# Designing a minibinder against an F-box/LRR protein

The binder covers a mostly helical surface of an F-box/LRR protein from Trifolieae, where hydrophobic side chains lie among charged ones beside a proline-containing loop. All structures and binding effects here are computed estimates that only experiments could confirm.

Target: MASCSFTAKEAECKSTMVPNWLELLREITANILQRLDTIEIVKSACQVCPLWWDICKDPLLWRTIHIRIPCMSLIHFNYQDLTRICCYAVERSCGHLEDINIEYSVTDELLEFIAENGRNLRCMRIFGLQLSDKGFIEALRKLPQLEEVDIS

Starting design, 72 residues: NPLSSPADKQQAVIALIAIQILESLGDNSSKAKAFKKELKEYLKPRKEETIEYLKENGKDDLLKSFLKLIKQ

A model of the two together, with the target as the first chain:
């Protein structure tokens, strides 16, 4: 493969170079993305190249959303950023969202957004300390497919 | 900071997952072998950073796989 690049020795000298992700088949790339956490996809993976960005538009990638707060490594995240990431992922699901797990306290506003954009949701796990009774009831009315609810 | 951004650490995790998938497919073509080698070379100078990221983010199965990979 002499046509692609310099020798392996010179490639090692430039160890900050990123892999050529465009060489992967679309199906393999989609499989990789499905194994990443929601935050990892939104903050990094979908911005790698035009192909990956295009694959991240696929609603099936967003059938399952799990937002967790890492214990020690991401202290610069705040709840507004996590909420933005959650809303982005819900929008990308295009109504195909089936499972959502949010490991922080969800507001009435976020719950309403999830209910309006995730009509096929089957499983919901959230922290509900900030939820009003009215907001919760209204959201449940919009989720006829809901089979499992865990509100802590 | 530009030296070790979250995107760079994320690409190390992606590279490790890609190696696992490519090995599971059993594709022994020269192209697949070359790309796996490229992924391993990407991970080589990032061993410590990758281990720390995997530990901090609770990715125990990937950590075990990575430790096997660097031991060869």
């Amino acid at each position: 493969m002499a046509s692609c690049s310099f020798t392996a020795k010179e490639a090692e000298c430039k160890s900050t170079m990123v892999p050529n992700w465009l060489e992967l088949l679309r199906e393999i790339t989609a499989n990789i993305l499905q194994r990443l956490d929601t935050i990892e996809i939104v903050k990094s993976a979908c911005q790698v190249c035009p192909l990956w960005w295009d694959i991240c538009k696929d609603p099936l990638l967003w059938r399952t959303i799990h937002i967790r707060i890492p214990c020690m490594s991401l202290i610069h995240f705040n709840y507004q950023d996590l909420t933005r990431i959650c809303c982005y992922a819900v929008e990308r699901s295009c109504g195909h969202l089936e499972d959502i797990n949010i490991e922080y306290s969800v507001t009435d506003e976020l719950l309403e957004f999830i209910a309006e954009n995730g009509r096929n949701l089957r499983c919901m796990r959230i922290f509900g300390l900030q939820l009003s009774d009215k907001g919760f009831i209204e959201a449940l009315r919009k989720l006829p497919q809901l089979e499992e609810v865990d509100i802590s | 900071n530009p030296l070790s951004s979250p995107a760079d650490k994320q690409q190390a995790v992606i590279a490790l997952i890609a190696i696992q998938i490519l090995e599971s497919l059993g594709d022994n073509s020269s192209k697949a072998k070359a790309f796996k080698k490229e992924l391993k070379e990407y991970l080589k100078p990032r061993k410590e950073e990758t281990i720390e990221y995997l530990k901090e983010n609770g990715k125990d199965d990937l950590l075990k796989s990575f430790l096997k990979l660097i031991k060869q």

Each trial edits the binder and is compared with the template, the best design so far.

## Trial 1: V13L + K59M

What happens with leucine in helix 1 and methionine in a loop?

Prediction: Computed binding goes down, with no reliable pose. In the template, binder Val13 has no steady contact, while Lys59 forms salt bridges with target Asp37 and Glu40. Neutral methionine cannot replace that pairing, a plausible cause.

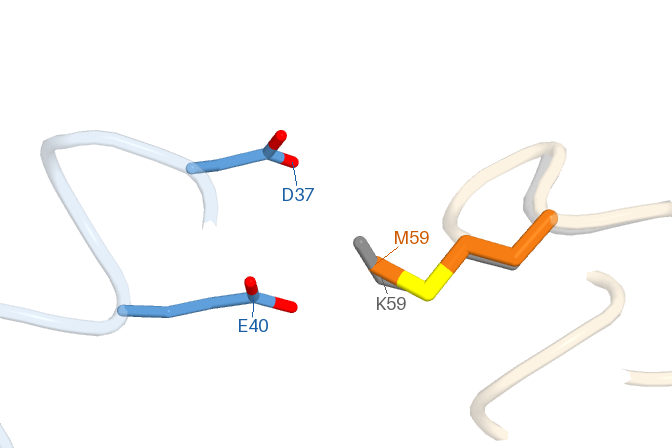
K59M near target Asp37 and Glu40, with the old side chain gray, the new one orange and target residues blue. Throughout, dashed lines are the polar contacts of just the one model drawn; only those that persist from model to model count as bonds in the text.

## Trial 2: L39R + R46Y

How does the design fare with arginine in helix 2 and tyrosine in a loop?

Prediction: This is a predicted loss, and placement becomes uncertain. Binder Arg46 lacks steady contacts, but Leu39 rests against target Pro19 and Trp21. A charge probably suits that nonpolar patch poorly.

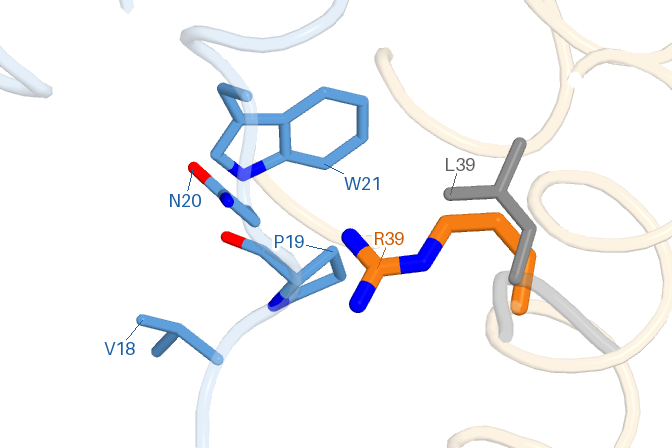
L39R near target Pro19 and Trp21.

## Trial 3: E38P + R46I

What follows from proline in helix 2 and isoleucine in the loop?

Prediction: The variant is predicted to bind more weakly, without a dependable pose. Binder Glu38 touches target Pro19 and hydrogen-bonds to the Asn20 backbone. Proline cannot reproduce that bond and may distort the helix.

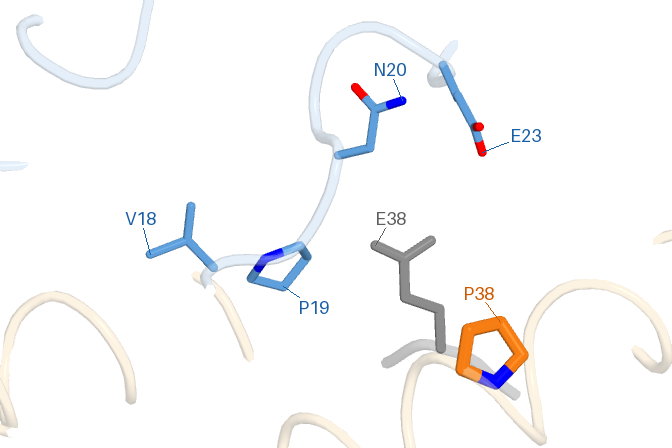
E38P near target Pro19 and Asn20.

## Trial 4: I14Y + E41H

What do aromatic rings in helices 1 and 2 do?

Prediction: Computed binding is about unchanged, though the pose differs. Binder Ile14 nestles among target Trp21, Leu36 and Trp52, whereas the bulkier Tyr14 only grazes target Leu25 and Trp52. Binder position 41 has no steady contact either way. The contacts do not explain the tie, and the template stays.

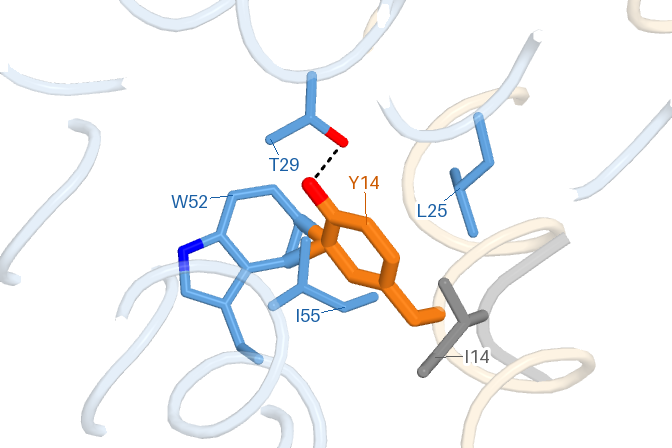
I14Y in the new pose, near target Leu25 and Trp52.

## Trial 5: I14K + F35V

What about lysine in helix 1 and valine in helix 2?

Prediction: Computed binding goes down, and no clear pose emerges. Lysine puts a charge at binder Ile14's hydrophobic site, and valine removes the Phe35 ring that covers target Asn20, Trp21, Glu23 and Leu24. Either could be responsible.

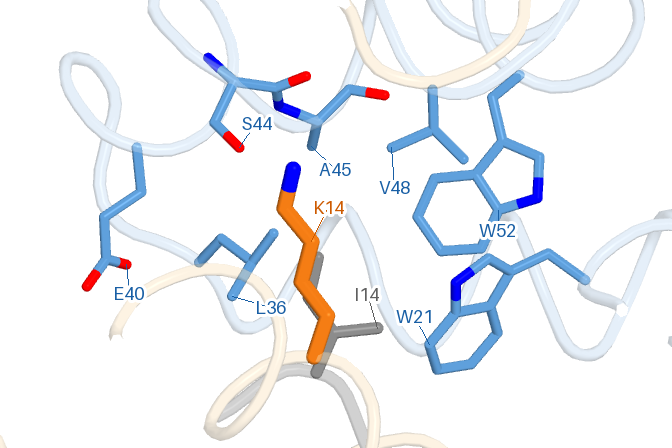
I14K near target Trp21, Leu36 and Trp52.

## Trial 6: Q11N + E56D

Does shortening side chains in helices 1 and 3 matter?

Prediction: The pair brings a predicted loss and an uncertain pose. Binder Gln11 hydrogen-bonds to target Trp21, which asparagine may be too short to reach. Binder Glu56 only brushes target Ser73.

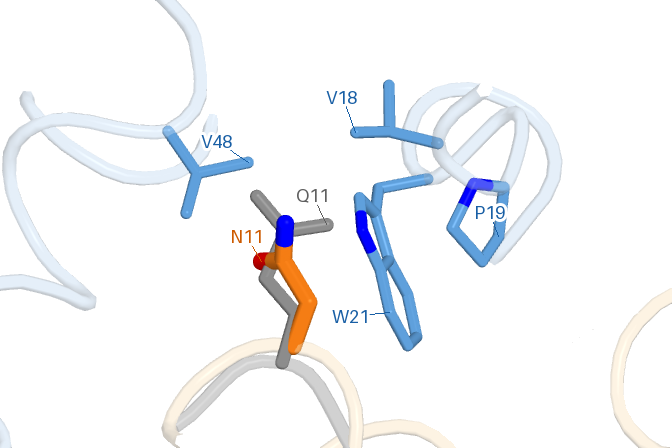
Q11N near target Trp21.

## Trial 7: Q10F + A15S

How do phenylalanine and serine fare in helix 1?

Prediction: The result is a large predicted gain. Binder Gln10 lies against target Glu40 and Ser44, whereas Phe10 reaches Leu36, Ser44, Ala45 and Val48, probably burying more nonpolar surface. Binder Ser15, like the alanine it replaces, makes only glancing contact. Binder Ile14, Ala18 and Phe35 also gain packing. Both edits enter the template.

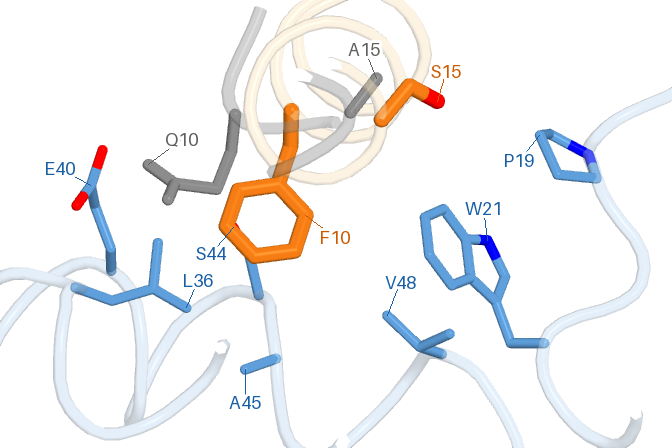
Q10F + A15S near target Trp21, Leu36, Ser44, Ala45 and Val48.

## Trial 8: S15A + E38S

What if alanine returns to helix 1 while helix 2 takes a serine?

Prediction: Computed binding goes down. Binder Ala15 now sits against target Trp21, but Ser38 loses glutamate's Pro19 contact and Asn20 backbone bond. Those losses may outweigh any relief from removing a negative charge near target Glu23.

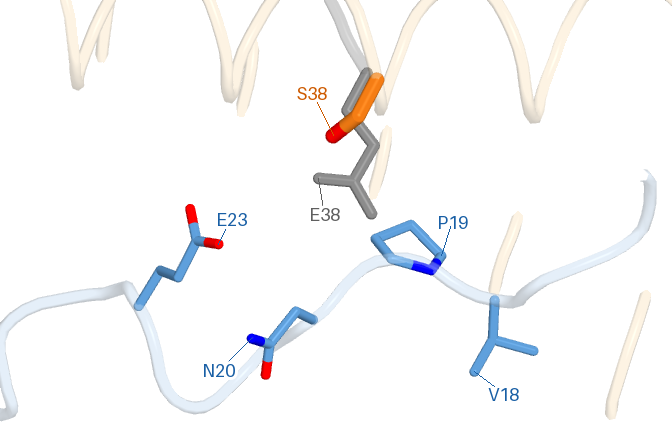
E38S near target Pro19, Asn20 and Glu23.

## Trial 9: Q11M + S24E

What do methionine and glutamate do in helix 1?

Prediction: The design is predicted to bind more tightly, in a shifted pose. Binder Met11 trades glutamine's hydrogen bond for packing against target Met17 and Trp21. Glu24 forms a salt bridge with target Arg35, where serine had no steady partner. Either could help, as could the shift, which moves binder Phe10 from target Val48 to Trp52. Both edits are carried forward.

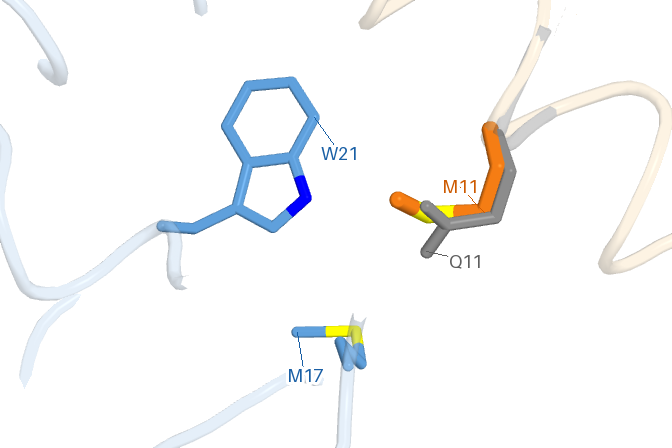
Q11M in the new pose, near target Met17 and Trp21.

## Trial 10: K9L + F10H

What is the effect of neighboring leucine and histidine in helix 1?

Prediction: Computed binding goes up. Binder position 9 makes no steady contact before or after. His10 gives up phenylalanine's contacts with target Leu36, Ala45 and Trp52, instead lying against Glu40 and Ser44 and hydrogen-bonding to the latter. Binder Met11 gains target Val48, and Ile14 gains Ala45. A polar ring may suit this rim while its neighbors cover the nonpolar surface. Both edits join the template.

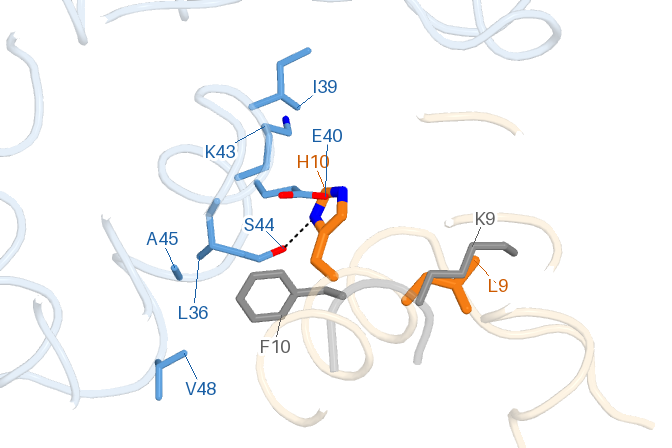
K9L + F10H near target Glu40, Ser44 and Ala45.

## Trial 11: E38Y + L39S

How does helix 2 respond to tyrosine and serine?

Prediction: The outcome is a predicted loss. Binder Tyr38 keeps target Pro19 and adds Met17, but Ser39 loses leucine's hold on Pro19 and Trp21. Binder Ala18 also loses packing. The added ring apparently cannot compensate.

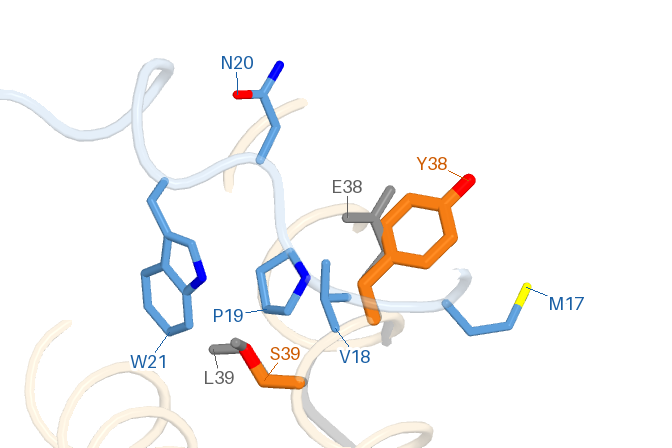
E38Y + L39S near target Met17, Pro19 and Trp21.

## Trial 12: I21D + K59Y

What happens with aspartate in helix 1 and tyrosine in the loop?

Prediction: Computed binding goes down sharply, leaving no reliable pose. Binder Ile21 fits against target Ile28, Asn31, Ile32 and Arg35, where a short, charged aspartate would probably be costly to bury. Tyrosine also removes binder Lys59's salt bridges, so the cause may be shared.

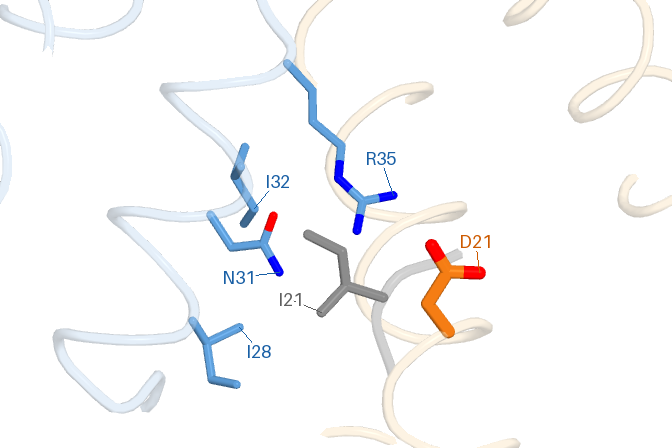
I21D near target Ile28, Asn31, Ile32 and Arg35.

## Trial 13: H10A + K59L

What about alanine in helix 1 and leucine in the loop?

Prediction: The predicted loss is large, and placement is uncertain. Alanine lacks binder His10's ring and its bond to target Ser44, while leucine cannot pair with target Asp37 and Glu40. Two polar attachments probably disappear together.

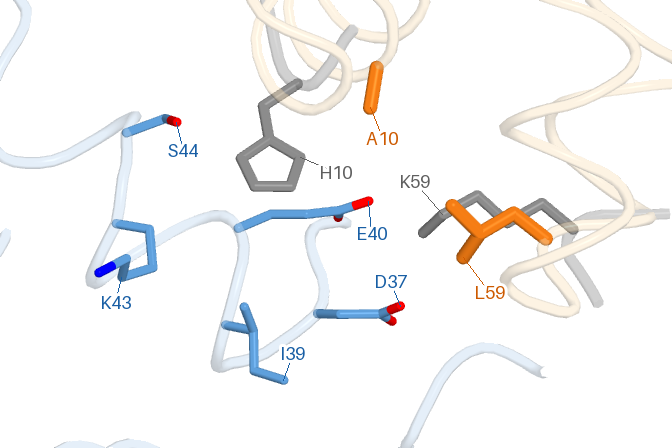
H10A + K59L near target Asp37, Glu40 and Ser44.

## Trial 14: E24L + E41K

What follows from replacing glutamates in helices 1 and 2?

Prediction: The variant is predicted to bind far more weakly, with no dependable pose. Leucine cannot keep binder Glu24's salt bridge to target Arg35. That is the likelier cause, since binder Glu41 has no steady contact, although its charge reversal could contribute.

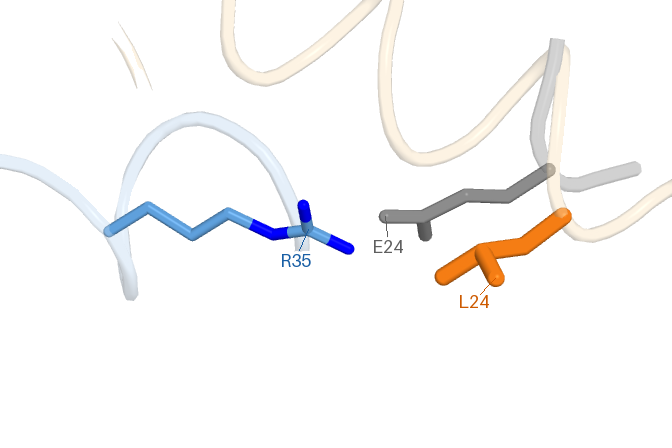
E24L near target Arg35.

## Trial 15: F35L + E41D

How do leucine and aspartate fare in helix 2?

Prediction: Computed binding goes down. Binder Phe35 spans target Pro19, Asn20, Trp21 and Leu24, but Leu35 holds none of them steadily, suggesting that the broad ring matters. Binder position 41 remains without a steady partner.

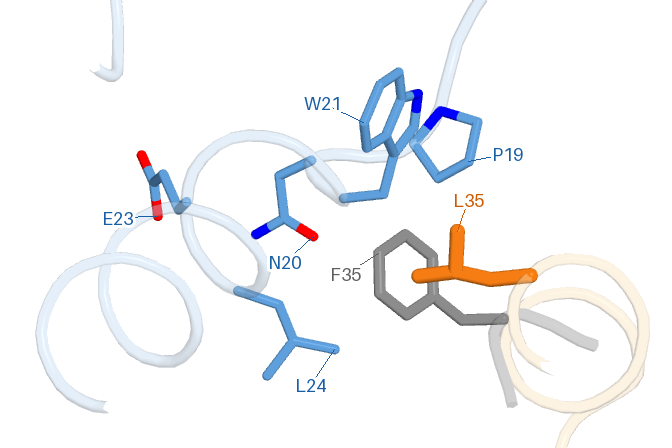
F35L near target Pro19, Asn20, Trp21 and Leu24.

## Trial 16: V13L + S15A

What do two more hydrophobic residues do in helix 1?

Prediction: They produce a predicted loss. Binder Leu13 presses against target Leu36 and Glu40, which valine only skims, while position 15 still just grazes target Trp21. Among other changes, binder Ile17 loses target Leu36 and Ala18 loses Trp21, so the added bulk may displace useful packing.

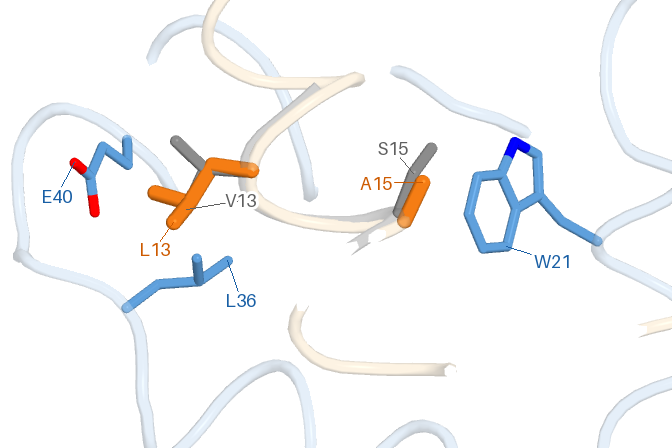
V13L + S15A near target Trp21, Leu36 and Glu40.

## The final design

The overall best comes from trial 10 and carries K9L + Q10H + Q11M + A15S + S24E. It is predicted to bind far more tightly than the start, with a confidently modelled interface.

Final sequence: NPLSSPADLHMAVISLIAIQILEELGDNSSKAKAFKKELKEYLKPRKEETIEYLKENGKDDLLKSFLKLIKQ

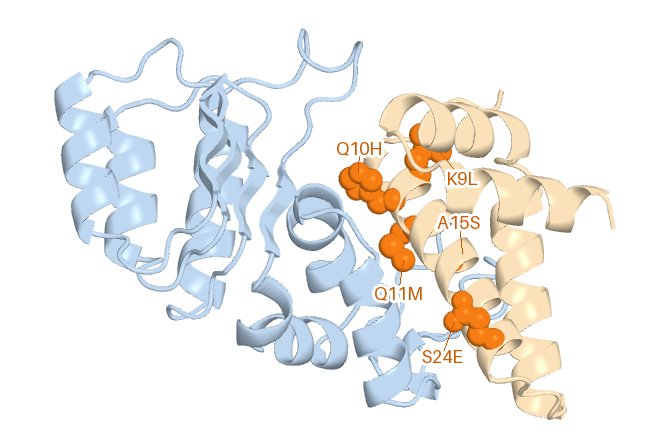
The final complex, with the target pale blue, the binder pale orange and side chains that differ from the start as orange spheres.

## What this target wants

The predictions favor a hydrophobic face on helix 1, with binder Met11, Ile14, Ile17, Ala18 and Ile21 together covering target Trp21, Ile28, Ile32, Leu36, Val48 and Trp52. In helix 2, they favor an aromatic ring at 35 and leucine at 39 against target Pro19 and Trp21, with glutamate at 38 alongside.

Around this core, they favor matched polar groups: binder His10 for target Ser44, an acid at 24 for target Arg35, and lysine at 59 for target Asp37 and Glu40.

Because the edits come in pairs, individual effects remain inferences. Still, the predictions argue against charges at binder positions 14, 21 and 39, smaller side chains at 35 and 39, proline or serine at 38, leucine at 13, and neutral replacements for either salt-bridging residue.